Design review of a nanobody against a sigma-70 region 2 protein

A helix-borne glutamate, hydrogen-bonded to the backbone of the starting nanobody's CDR2 loop, was the most distinctive residue of this site. The target was an RNA polymerase sigma-70 region 2 domain-containing protein from Acidobacteriota. All structures and outcomes here were computed, and none was confirmed by experiment.

Target sequence: MELPAYQTNLSSESSAILQRIGKTDKTAVKDCIDTYGNLVWALARKYTDSLEEAEAATQEIFLDIWRYAGRCDSTKFDEVTFIFLIARRRLIIRLQ

Starting nanobody: EVQLVESGGGLVQAGGSLRLSCVASGITISFVIMAWYRQPPGNERDWVATIGIRTTSYADSVKGRFTVSRDNAKNTLYLQMNSLEPEDTATYYCWDRLFKIWGQGTLVTVSS

Numbering runs sequentially along each chain and follows no antibody scheme. The glutamate was target Glu55, held by binder Ile53, Arg54 and Thr55. In CDR1, binder Ile33 lay against target Glu55 and Gln59, while binder Phe31 covered a hydrophobic patch of target Val29, Phe62, Leu63 and Trp66. Each trial was made from and compared with the reference, the best design so far, which was initially the starting nanobody.

Trial 1 made the change G52Y in CDR2, where the glycine had grazed target Glu55. The variant ranked lower. It had no reliable placement on the target, perhaps because a large ring could not fit beside the backbone holding Glu55.

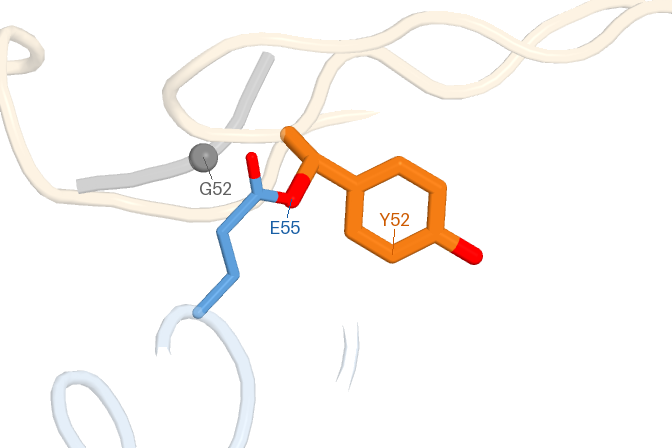
G52Y beside target Glu55, with the old side chain in gray, the new one in orange and target residues in blue. Each close-up shows one of several predicted models, with close polar atoms joined by dashes; the text counts only contacts that most of the models share.

Trial 2 tested L98M in CDR3, whose leucine had rested on target Leu63. Predicted binding was reduced. The methionine's contacts were uncertain, but a branched, less flexible side chain may have suited this hydrophobic surface better.

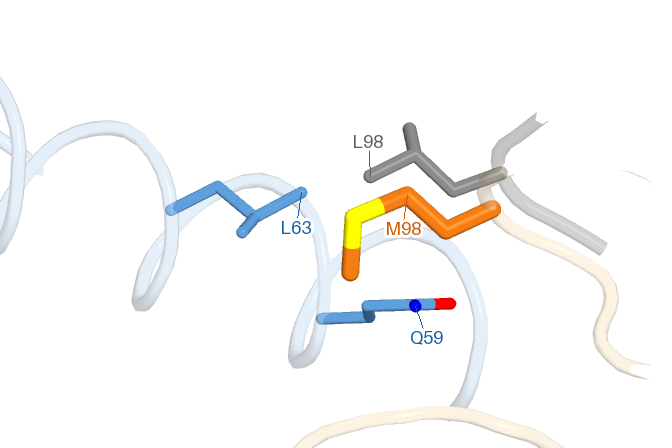
L98M with target Gln59 and Leu63.

Trial 3 introduced S30W in CDR1, at a serine in faint contact with target Val29 and Ile33. Predicted affinity was lower. No dependable complex emerged, and tryptophan may have been too bulky for this edge despite the hydrophobic neighbours.

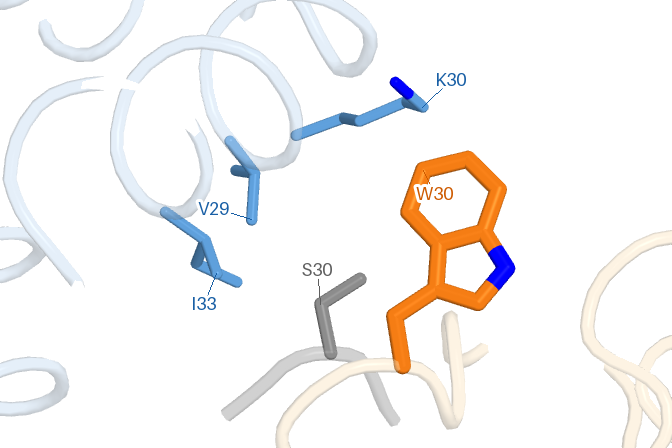
S30W near target Val29, Lys30 and Ile33.

Trial 4 combined I33V, G52R and T55N. Binder Ile33 had touched target Glu55 and Gln59, Gly52 had brushed Glu55, and Thr55 had met target Trp41 while hydrogen-bonding to Glu55. The combination ranked lower. Its position was unresolved, and any of the changes could have disturbed the fit around the glutamate.

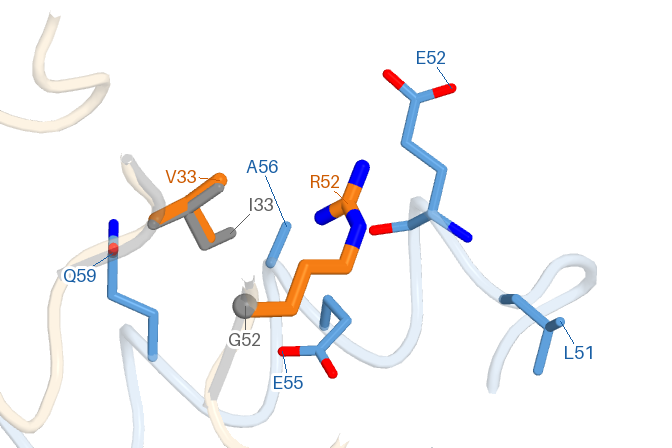
I33V and G52R overlaid on the earlier pose, with target Leu51, Glu52, Glu55, Ala56 and Gln59.

In trial 5, R97V replaced a CDR3 arginine that only just reached target Ala56 and Gln59. This reduced predicted binding. The variant could not be placed with confidence, and the arginine's sparse contacts did not explain the loss.

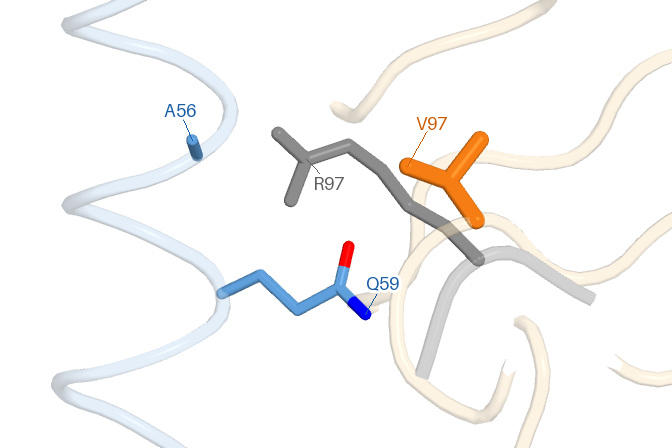
R97V with target Ala56 and Gln59.

Trial 6 brought together F31V, I53T and R97Y. Binder Phe31 had covered the hydrophobic patch, Ile53 had pressed against target Thr58 and Gln59, and Arg97 had skimmed target Ala56 and Gln59. Predicted affinity was lower, and no clear binding mode remained. Shrinking two hydrophobic side chains was a plausible cause, though no change was isolated.

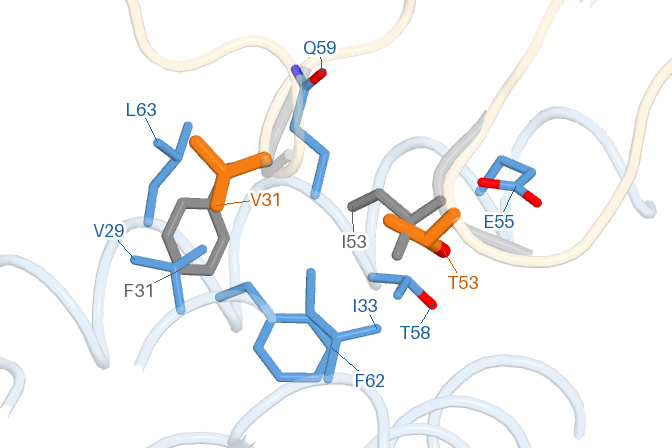
F31V and I53T overlaid on the earlier pose, with target residues including Val29, Thr58, Gln59 and Phe62.

Trial 7 made I33Q, at the binder isoleucine that lay across target Glu55 and Gln59 and bonded to the latter through its backbone. The design ranked lower. Its contacts could not be assigned, but the isoleucine probably fitted the carbon-rich stems of those polar residues better than glutamine could.

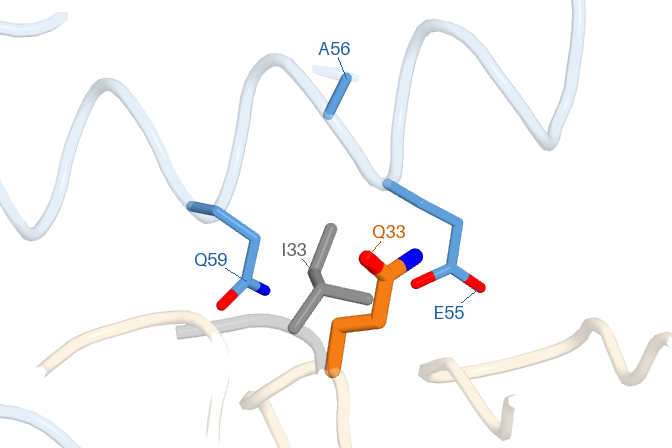
I33Q facing target Glu55, Ala56 and Gln59.

Trial 8 tested I53S in CDR2. The isoleucine had leaned on target Thr58 and Gln59, with its backbone bonded to Glu55. Predicted binding was reduced, and the geometry became uncertain. Serine could in principle keep the backbone bond, so lost hydrophobic bulk was the likelier cause.

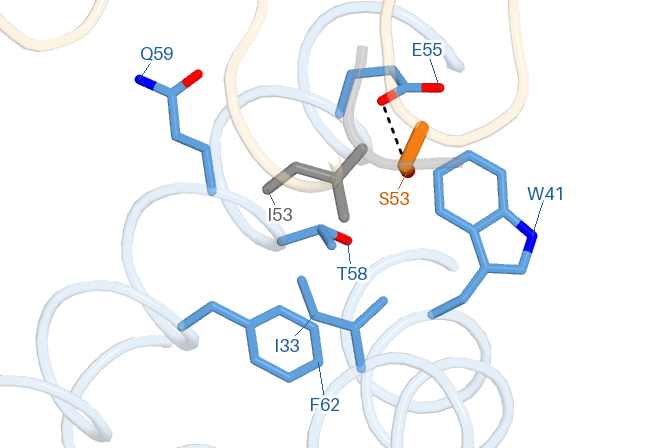
I53S among target Ile33, Trp41, Glu55, Thr58, Gln59 and Phe62.

With I33Y, trial 9 put an aromatic ring where the binder's isoleucine had met target Glu55 and Gln59. It ranked below the reference. No trustworthy arrangement was found, possibly because tyrosine needed more room than the helix surface allowed.

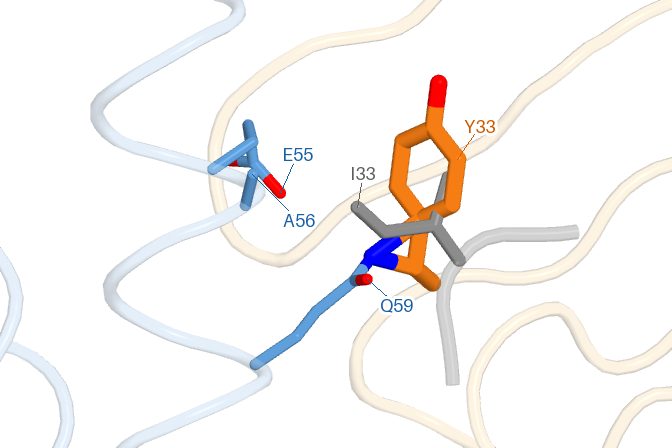
I33Y with target Glu55, Ala56 and Gln59.

Trial 10 made F31R, replacing the ring that sat on target Val29, Phe62, Leu63 and Trp66. Predicted affinity was lower. The arginine's contacts were undetermined, but burying a charge in that nonpolar patch would probably be costly.

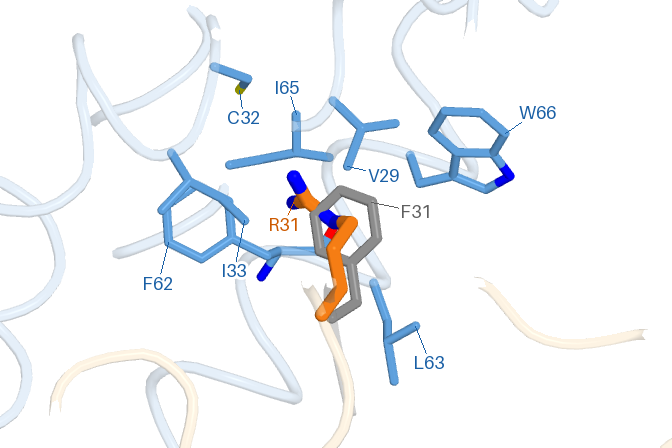
F31R overlaid on the earlier pose, with target residues including Val29, Phe62, Leu63 and Trp66.

Trial 11 introduced G52D at the binder glycine bordering target Glu55. Predicted binding was reduced, with no settled orientation. Repulsion between the acids may have contributed, although limited space would account for both this result and G52Y.

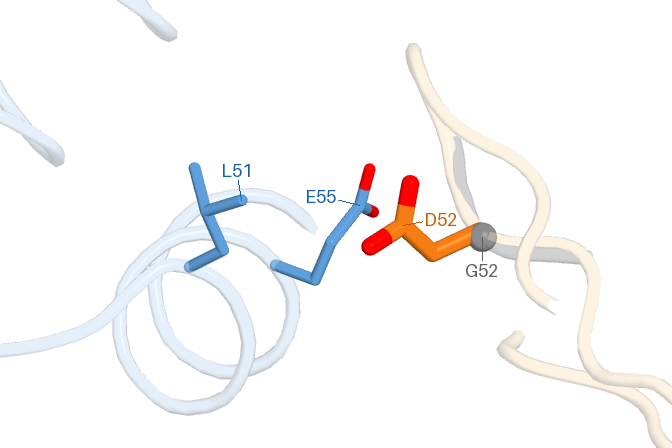
G52D overlaid on the earlier pose, with target Leu51 and Glu55.

Trial 12 tested I33P, where the binder's backbone had hydrogen-bonded to target Gln59. The variant ranked lower and lacked a credible fit. Proline restricts the backbone and has no amide hydrogen, which may have compounded the loss of the isoleucine's shape.

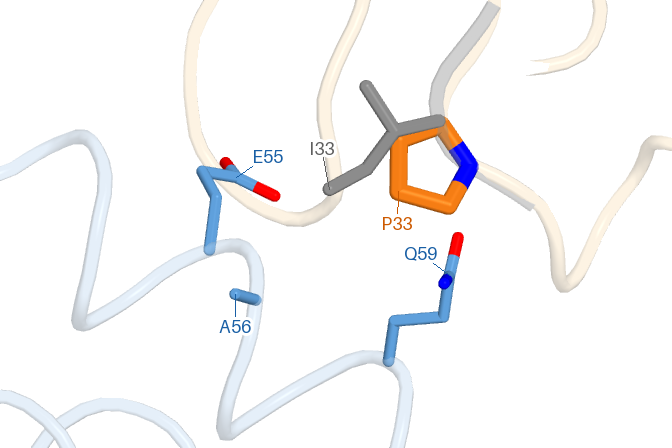
I33P overlaid on the earlier pose, with target Glu55, Ala56 and Gln59.

In trial 13, F31Q exchanged the binder's ring on the hydrophobic patch for a neutral amide. Predicted affinity was lower, and the complex was poorly defined. Together with F31R, this suggested that the position needed a nonpolar surface and that avoiding a charge was not enough.

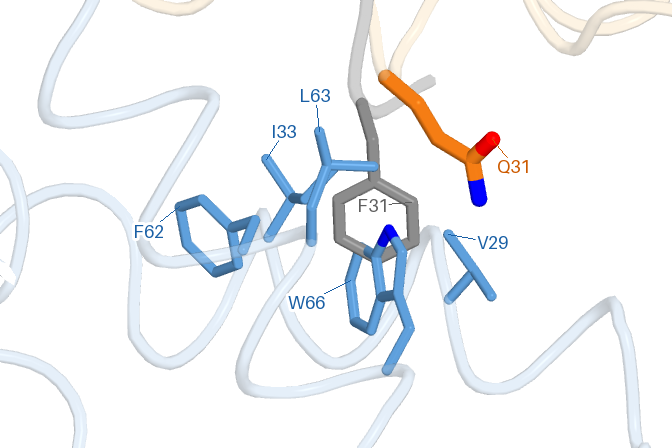
F31Q with target Val29, Ile33, Phe62, Leu63 and Trp66.

Trial 14 made K100S in CDR3, at a lysine with no lasting target contact. The design ranked far higher and became the reference. The serine also stayed clear of the target, but the nanobody shifted. Binder Thr28 gained a hydrogen bond to target Asp34, Phe31 moved from target Val29 and Phe62 onto Gly37 and Asn38, and binder Ile53 left target Gln59. The effect was presumably indirect, through loop shape or removal of a charge, and the contacts did not show which.

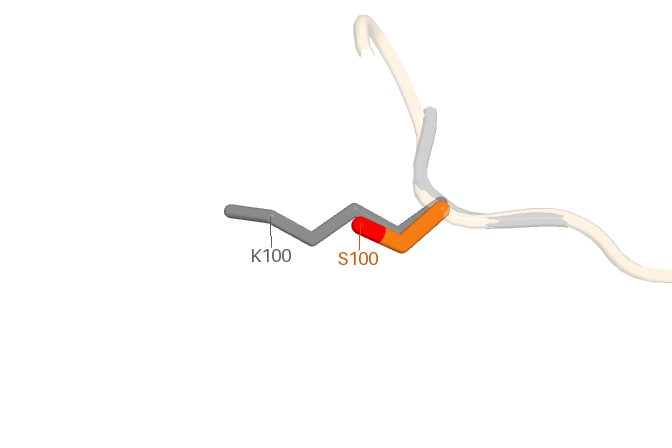
K100S, with the old binder overlaid on the new pose and no target residue near enough to draw.

Trial 15 added I33P, R54G and R97Q to the K100S design. Binder Ile33 had contacted target Glu55 and Gln59, and Arg97 had rested on target Ala56. Binder Arg54 had lain on target Trp41 and Leu51, close to Arg45, with its backbone bonded to Glu55. Predicted binding was greatly reduced, and no reliable interface remained. The proline was a suspect after trial 12, but the three effects could not be separated.

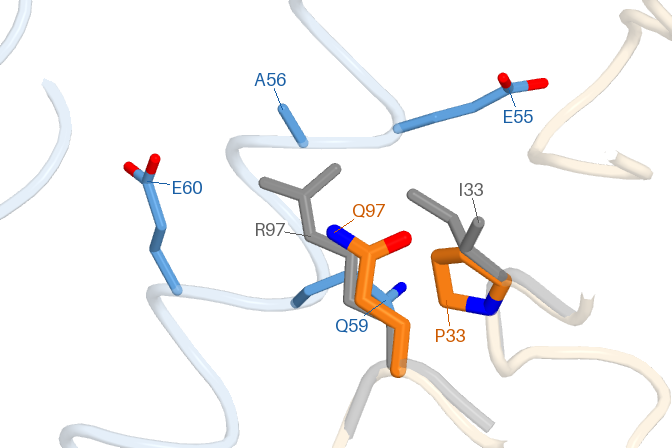
I33P and R97Q overlaid on the earlier pose, with target Glu55, Ala56, Gln59 and Glu60.

Trial 16 tested F99G, removing a CDR3 ring that sat on target Val29 and Trp66 in the reference. Predicted affinity was far lower. The glycine made no consistent contact, and the nanobody moved again. Binder Phe31 left target Gly37 and Asn38 for Leu63 and Trp66, binder Ile53 regained target Gln59, and the bond from binder Thr28 to target Asp34 disappeared. This partial return to the starting arrangement suggested that Phe99 had anchored the newer pose by occupying the hydrophobic patch.

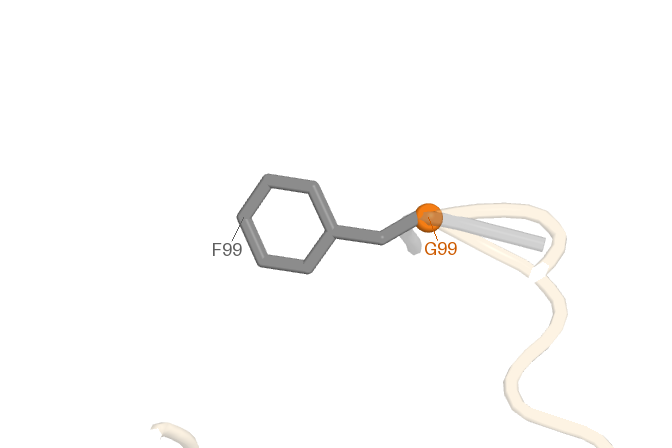
F99G, with the old binder overlaid on the new pose and no target residue within drawing range.

Trial 17 made R54A, at the CDR2 arginine lying on target Trp41 and Leu51 near target Arg45. Predicted binding improved, and the change joined K100S in the reference. Alanine still touched Trp41 and Leu51 and kept the backbone bond to Glu55, so it probably relieved repulsion between the arginines at little cost in packing. Glycine had also removed this charge in trial 15, but it lacked a methyl group and came with other changes.

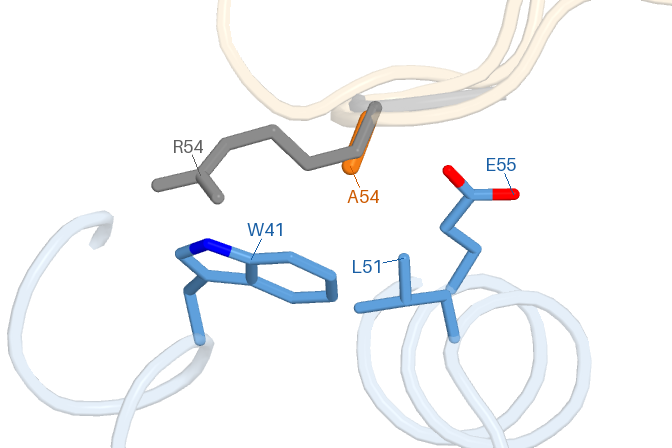
R54A with target Trp41, Leu51 and Glu55.

Trial 18 combined T28S, S30R and R97K. Binder Thr28 in CDR1 had touched target Ile33 and Asp34 and hydrogen-bonded to the latter, Ser30 had no regular partner, and Arg97 had grazed target Ala56 and Gln59. The variant ranked higher, and all three changes were kept. Binder Ser28 retained the hydrogen bond and the contact with target Ile33, while Arg30 lightly brushed target Asn38 and Lys97 just reached Gln59. These contacts did not explain the gain, and no single change could be credited.

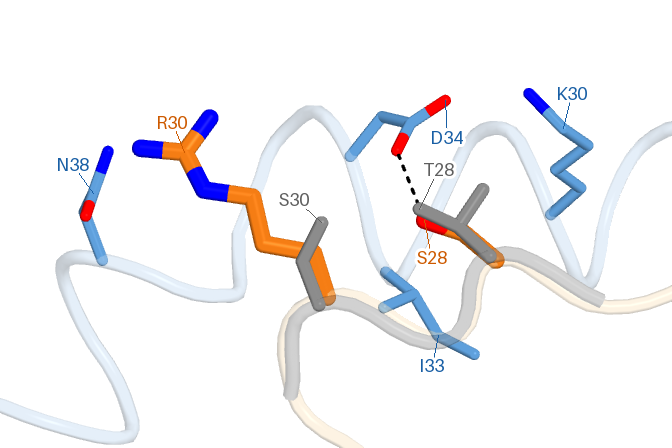
T28S and S30R with target Lys30, Ile33, Asp34 and Asn38.

The best design overall came from trial 18 and carried T28S, S30R, R54A, R97K and K100S. It ranked far higher than the start, and its interface was predicted with confidence.

Final nanobody: EVQLVESGGGLVQAGGSLRLSCVASGISIRFVIMAWYRQPPGNERDWVATIGIATTSYADSVKGRFTVSRDNAKNTLYLQMNSLEPEDTATYYCWDKLFSIWGQGTLVTVSS

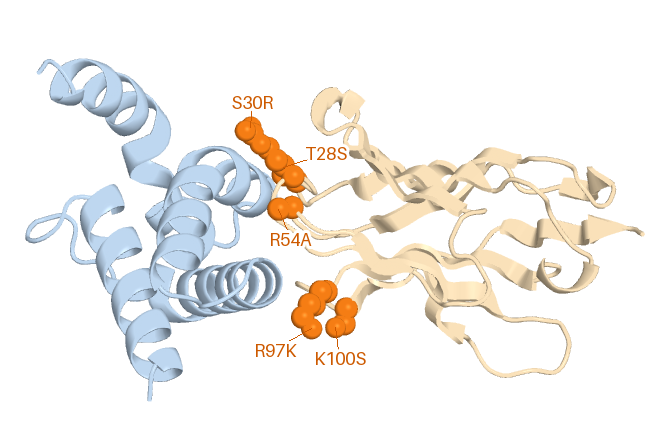
The whole final complex, with the target in pale blue, the binder in pale orange and side chains that differ from the start as orange spheres.

The predictions favored a binder that held target Glu55 through the backbone of positions 53 to 55 and the hydroxyl of Thr55, and target Gln59 through the backbone of positions 31 and 33. Hydrophobic side chains surrounded those bonds. Binder Phe31 lay on target Ile33, Gly37, Asn38 and Trp41, binder Ile33 on target Glu55 and Gln59, and binder Ile53 on target Trp41, Glu55 and Thr58. In CDR3, Leu98 and the ring of Phe99 together covered target Val29, Leu63 and Trp66. The preferred designs also had a hydroxyl at binder position 28 facing target Asp34, a small neutral alanine at 54, and serine in place of lysine at 100.

The predictions disfavored a positive charge beside target Arg45 and, strongly, removal of the ring at binder position 99. They also went against polar residues at 31 or 53, tyrosine or aspartate at 52, every replacement tried at 33, tryptophan at 30, valine at 97 and methionine at 98, although the evidence for this last group came almost entirely from the starting pose.